User: What chemical problem does this site pose for a binder?

Expert: It mixes charged side chains with exposed hydrophobic ones across strands, loops and a short helix, so a binder has to cover greasy patches while accommodating the charges beside them. The target is a PQQ-binding-like beta-propeller repeat protein from Gammaproteobacteria, possibly a single domain of it. All structures and binding changes here are computed predictions, with no lab measurement behind them.

User: The target sequence is: MCPGFQSNSRPAPPVVAPIERNGIRYEQDMQSYDHGGDQPGGYLTAIDVKTGERLWMVKVYEVSDQSESGVDSIGIYFKSMALIPGRDALEIEDETGRRFIFDLINKTSDQVSETLIDTLGPIKIPQ

The starting design, a 77-residue helical minibinder, is: SKEDIKKIMELSYGLILEARVFLTKYAKKNGKISSEKALEKATKIFLKERLKEFGLNGVSEKEVKEIVKFIIRKVMQ

Co-folded model of the target and the binder:
Amino acid sequence: MCPGFQSNSRPAPPVVAPIERNGIRYEQDMQSYDHGGDQPGGYLTAIDVKTGERLWMVKVYEVSDQSESGVDSIGIYFKSMALIPGRDALEIEDETGRRFIFDLINKTSDQVSETLIDTLGPIKIPQ
Amino acid sequence: SKEDIKKIMELSYGLILEARVFLTKYAKKNGKISSEKALEKATKIFLKERLKEFGLNGVSEKEVKEIVKFIIRKVMQ
């Protein structure tokens, strides 16, 4: 809160409930810069429920520095997070509507394509 | 088997989500998927791997074909 600096650039991020599974709590890390992060938002952390120990923190997606436009300079946080039934994986949606599958075993993230138009050529699917 | 098909349907949301990721990666590696047969082939590869991972050994080839068509309908929605 410095004189002449305007810092009111966004509303508070959505509250995303942690997920507990097999003694581990998975949650968005809201203190990621204190834990070695390099962007505002997009970090998943795993915490040992019994000890409270942070087991790992992983970047789920890149947050662009859009300083000239200003649109994404304030961060992109999770909008929702849910366990994918039958898998050791999470579905994570960010505030811009991108969806990701995060593999809890390999600690990898893959973005879900919302349309296959660019993946598919001109084909007709029978109904 | 009937029990295996029921379990697949209970897991269908995750399967559809993962199929979208798989097909996108498949097309990046192999070029755009430009025919119904190519789409069915790619989807069948995905499904066979998931059936193996789930331990669902009682799914016939006829059932595989029908599940492939179901997945394709859902990803094309």

Each variant mutates the binder and is compared with the running best. In helix 2, R50 lies against the target's R87, positive beside positive. What does R50->W do?

Expert: Predicted binding is greatly reduced. The variant has no reliable docked structure, so contacts cannot explain why removing an apparent repulsion hurts.

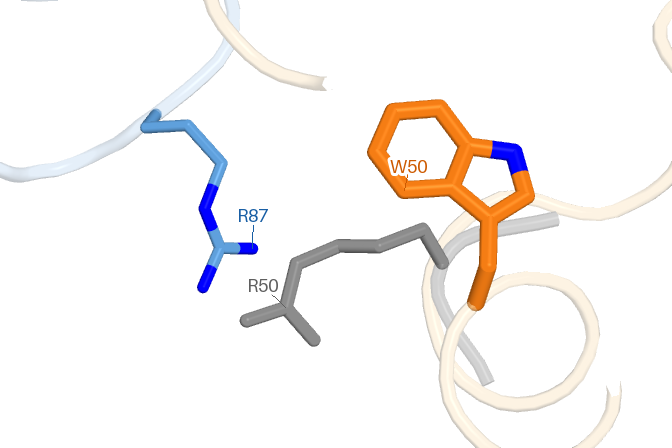
R50->W near target R87, overlaid on the earlier design's pose, with the old side chain gray, the new one orange and target residues blue. Here and below, any dashes link polar atoms that lie close in one sampled model; the text counts only contacts that most of the models share.

User: V21, in helix 1, nestles against the target's I101, D110 and V112. What about V21->I?

Expert: It is a far poorer predicted binder, and its placement is uncertain. The spot may be too snug for an extra methyl group.

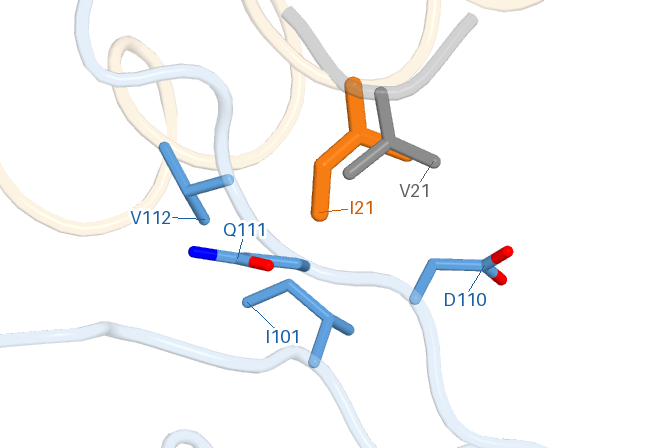
V21->I with target I101, D110, Q111 and V112.

User: E18, also in helix 1, forms a salt bridge with target R87 and touches I101. And E18->T?

Expert: That underperforms badly in silico, leaving no dependable pose. Threonine is short and neutral, so the salt bridge is probably lost.

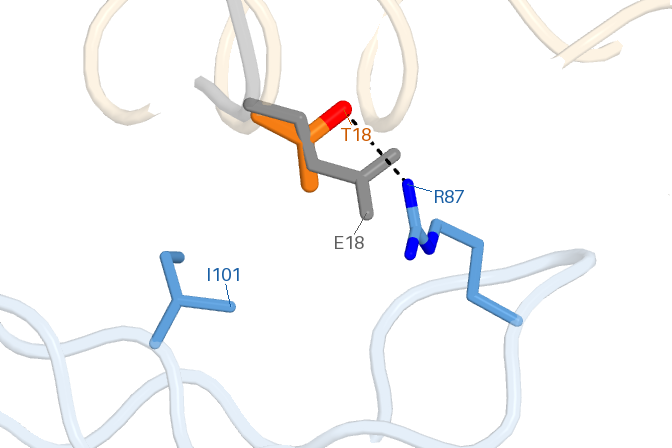
E18->T with target R87 and I101.

User: L39 in helix 2 rests on target I123. How does L39->Y fare?

Expert: Predicted binding is reduced, and the docking is unclear. A larger ring with a polar tip may suit this aliphatic patch less well.

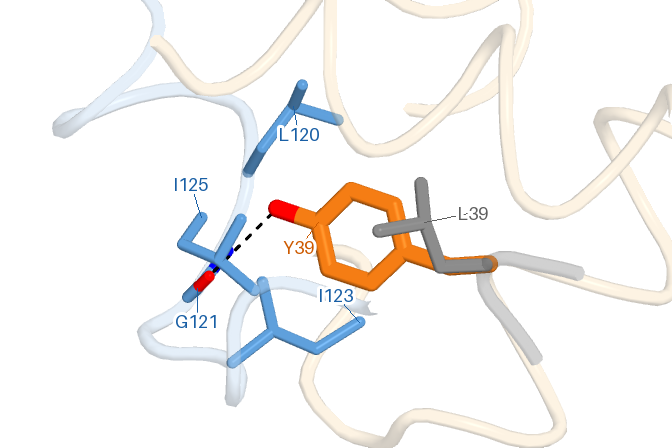
L39->Y with target L120, G121, I123 and I125.

User: Y13 in helix 1 lies against target E91 and hydrogen-bonds to it. What happens with Y13->R?

Expert: The variant is a poorer predicted binder, with no trustworthy pose. Arginine could pair with E91, but that may not replace the ring's packing.

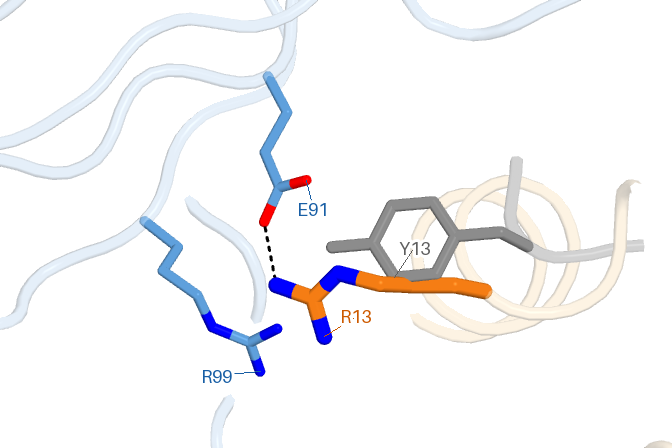
Y13->R with target E91 and R99.

User: And the opposite charge in place of that same E91 contact, Y13->E?

Expert: It also underperforms in silico and has no settled placement. Glutamate gives up the ring and would probably repel E91.

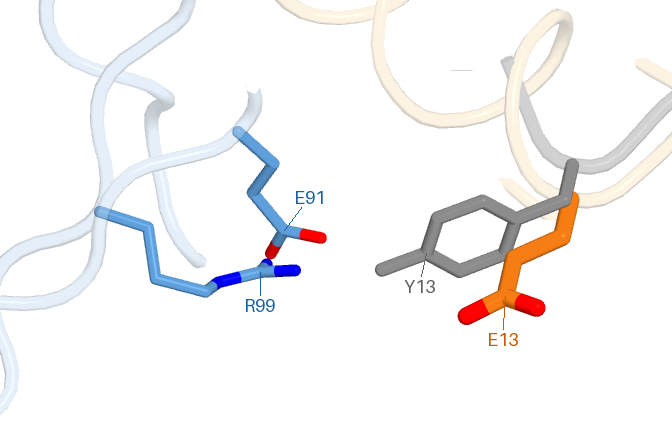
Y13->E with target E91 and R99.

User: G14 in helix 1 only grazes target I84. What does G14->Y give?

Expert: Predicted binding is improved, making this the running best. The tyrosine covers the target's I84 and P85, plausibly filling space that glycine leaves empty. Binder Y13 and L17 now reach target R99, and binder L23 meets L116, although the binder's loop loses its backbone hydrogen bonds to T119 and G121.

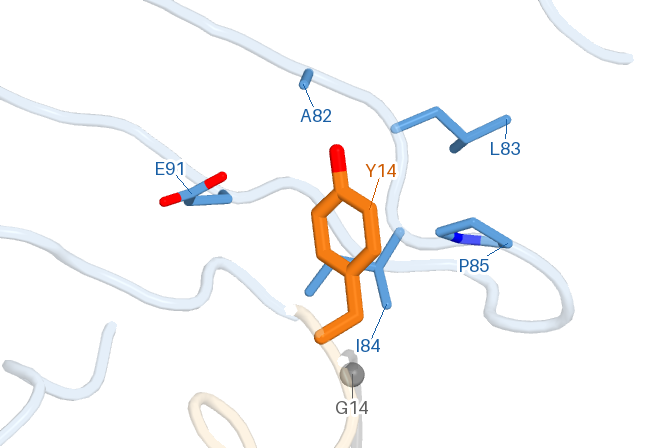
G14->Y with target A82, L83, I84, P85 and E91.

User: With Y14 in place, R50 still sits near the like charge of target R87. What about R50->L?

Expert: Predicted binding falls sharply. Leucine keeps no consistent contact with the target, and other contacts shift, with binder L23 leaving target L116. Removing the charge is evidently not enough.

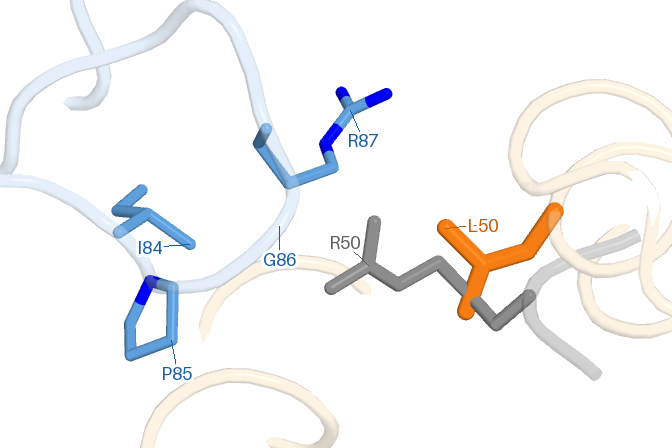
R50->L with target I84, P85, G86 and R87.

User: E18 still pairs with target R87 and touches I101. How does E18->Y do?

Expert: It is a much poorer predicted binder, without a credible pose. Both a small and a large neutral replacement fare badly, which suggests that the negative charge matters.

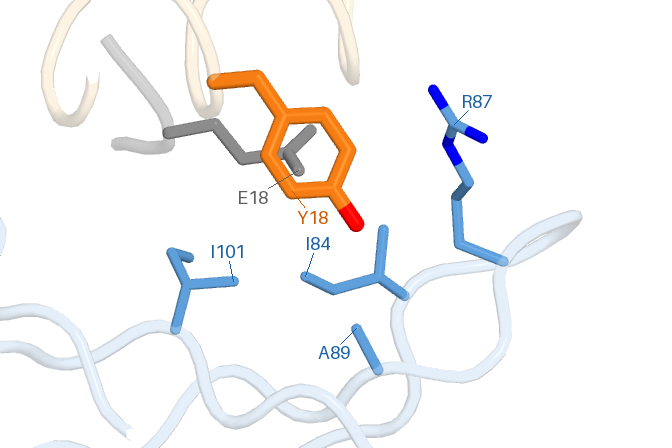
E18->Y with target I84, R87, A89 and I101.

User: I33, in the loop after helix 1, leans on target L120. What comes of I33->F?

Expert: This outperforms the running best in silico and takes its place. F33 rests on target T119 and restores the backbone hydrogen bonds to T119 and G121, while binder K32 settles onto T119 and L120. The ring may help seat the loop, although binder L39 and I72 lose contacts with target L120 and I125, respectively.

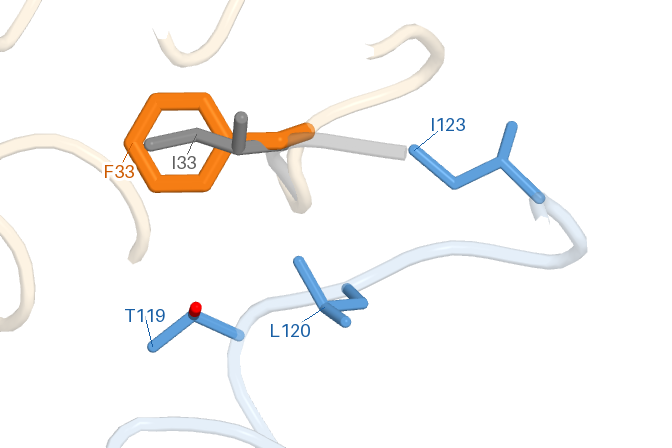
I33->F with target T119, L120 and I123.

User: In the design carrying G14->Y + I33->F, R50 lies against target R87. What does R50->W do here?

Expert: Predicted binding is greatly improved, and this becomes the running best. W50 only brushes R87, while binder F54 now packs against that arginine and binder E18 keeps its salt bridge but loses some packing. Charge relief may contribute, yet it cannot account for leucine's result or for tryptophan's in the starting design. The effect seems to depend on the surrounding sequence, in a way the contacts do not explain.

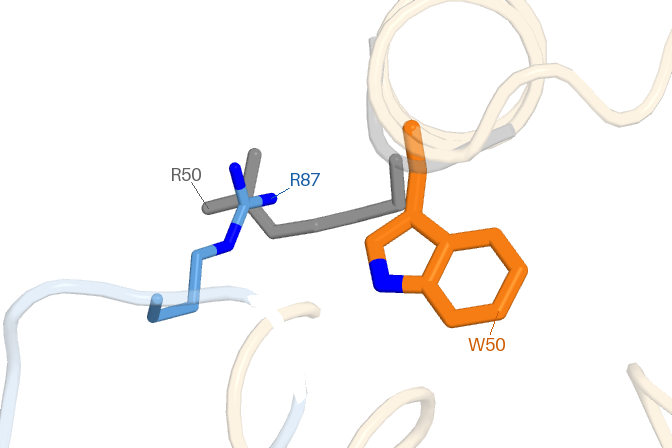
R50->W with target R87.

User: F33 touches target T119, and its backbone bonds to T119 and G121. What about F33->M?

Expert: It underperforms heavily in silico, and the docking becomes uncertain. Methionine has the same backbone groups, so the rigid ring may be what holds them in position.

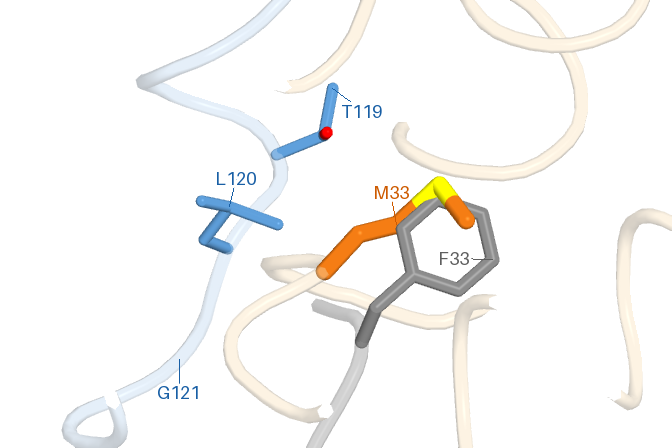
F33->M, overlaid on the earlier design's pose, with target T119, L120 and G121.

User: Y13 now hydrogen-bonds to both target E91 and R99, and still packs on E91. How does Y13->R fare in this setting?

Expert: Predicted binding is reduced. Arginine does form a salt bridge with E91, but it also brings positive charge close to R99. Neutral tyrosine probably suits this pair because it can bond to both and repels neither.

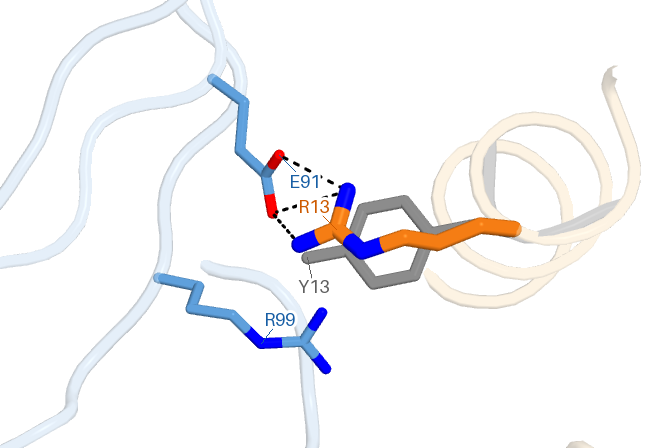
Y13->R with target E91 and R99.

User: Y14 covers target I84 and P85. And Y14->I?

Expert: The result is a far poorer predicted binder that cannot be placed with confidence. Hydrophobicity alone seems insufficient, and a flat ring may fit against the proline better than a branched chain does.

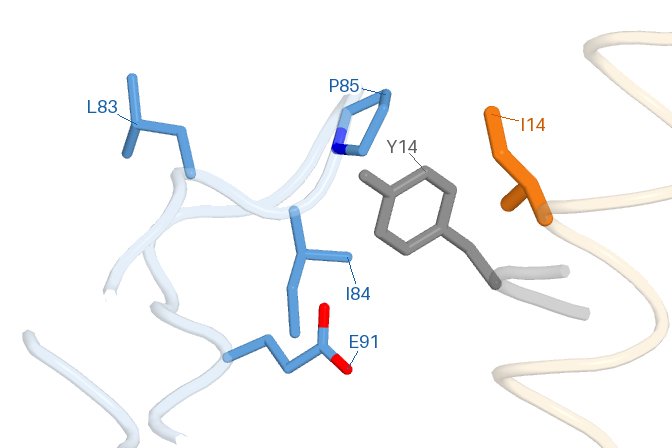
Y14->I, overlaid on the earlier design's pose, with target L83, I84, P85 and E91.

User: T24 in helix 1 hydrogen-bonds to target S113. What happens with T24->N?

Expert: It underperforms in silico. Asparagine touches S113 without the hydrogen bond, and binder R20 and V75 lose contacts with target L116. Threonine's hydroxyl is probably better placed than the longer amide.

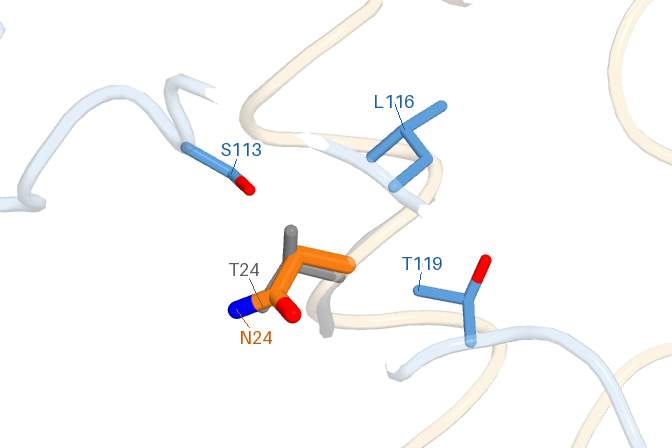
T24->N with target S113, L116 and T119.

User: F54 in helix 2 lies over target G86 and R87. What does F54->R do?

Expert: Predicted binding is essentially unchanged, so the running best keeps F54. Arginine still touches G86 and hydrogen-bonds to the backbone of target P85, but binder E53 loses its salt bridge with R87. The gain and loss may roughly cancel.

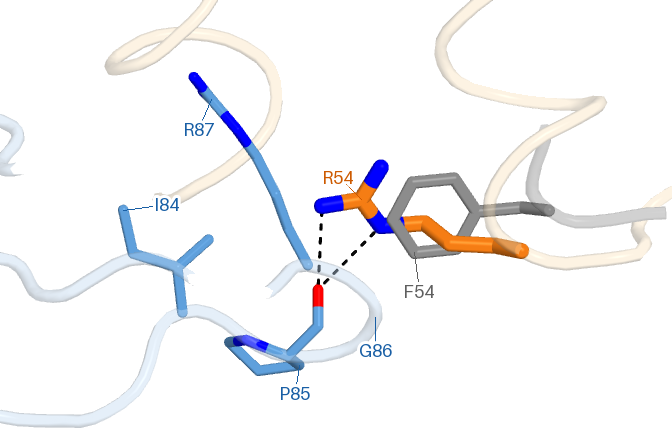
F54->R with target I84, P85, G86 and R87.

User: L23 in helix 1 sits against target L116. What about L23->Y?

Expert: Predicted binding drops steeply. Tyrosine still reaches L116, but binder F33 loses its backbone bond to target G121, and binder K32 leaves L120 and picks up D118. The added bulk may nudge the loop out of position.

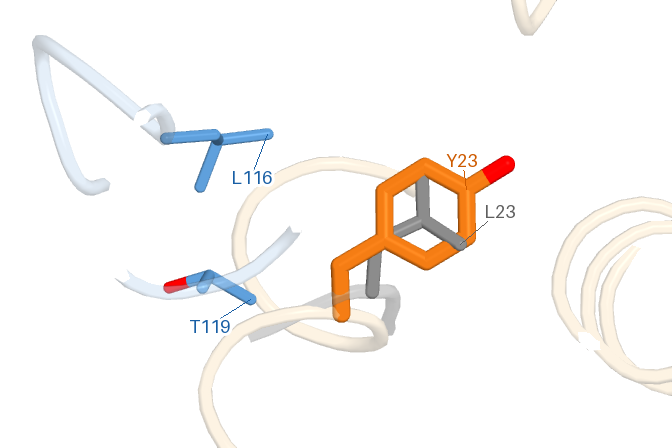
L23->Y with target L116 and T119.

User: Which design comes out best overall?

Expert: The one carrying G14->Y + I33->F + R50->W, a far better predicted binder than the start, with a confidently modelled interface.

Its sequence is: SKEDIKKIMELSYYLILEARVFLTKYAKKNGKFSSEKALEKATKIFLKEWLKEFGLNGVSEKEVKEIVKFIIRKVMQ

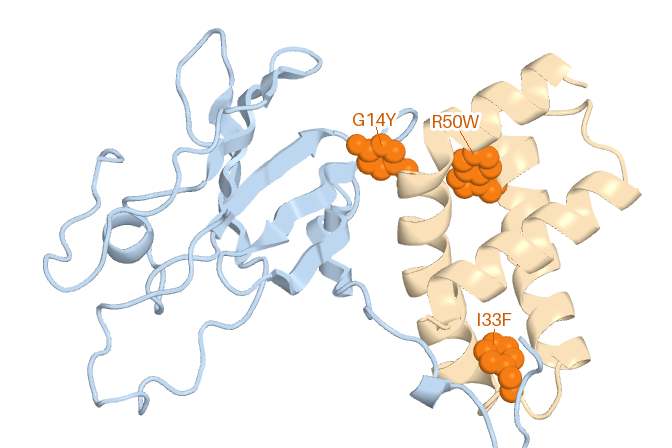
The final complex, with the target pale blue, the binder pale orange and the side chains changed by G14->Y + I33->F + R50->W as orange spheres.

User: So what does this target want from a binder?

Expert: The predictions favor an interface carried by helix 1 and the loop after it. On helix 1, they favor tyrosine at 13 for the target's E91 and R99, an aromatic ring at 14 over I84 and P85, and glutamate at 18 for R87. Compact side chains suit the rest, with V21 against target I101 and V112, L23 against L116, and T24 bonding to S113. Binder L17 and K25 add packing and a salt bridge to target D110, respectively, though neither is tested.

In the loop, phenylalanine at 33 is favored, with its backbone paired to target T119 and G121. In helix 2, tryptophan at 50 helps only in the design already carrying Y14 and F33, while 54 accepts phenylalanine or arginine.

The predictions argue against either charge at 13, a neutral residue at 18, extra bulk at 21, 23 or 39, asparagine at 24, leucine at 50, and giving up the rings at 14 and 33.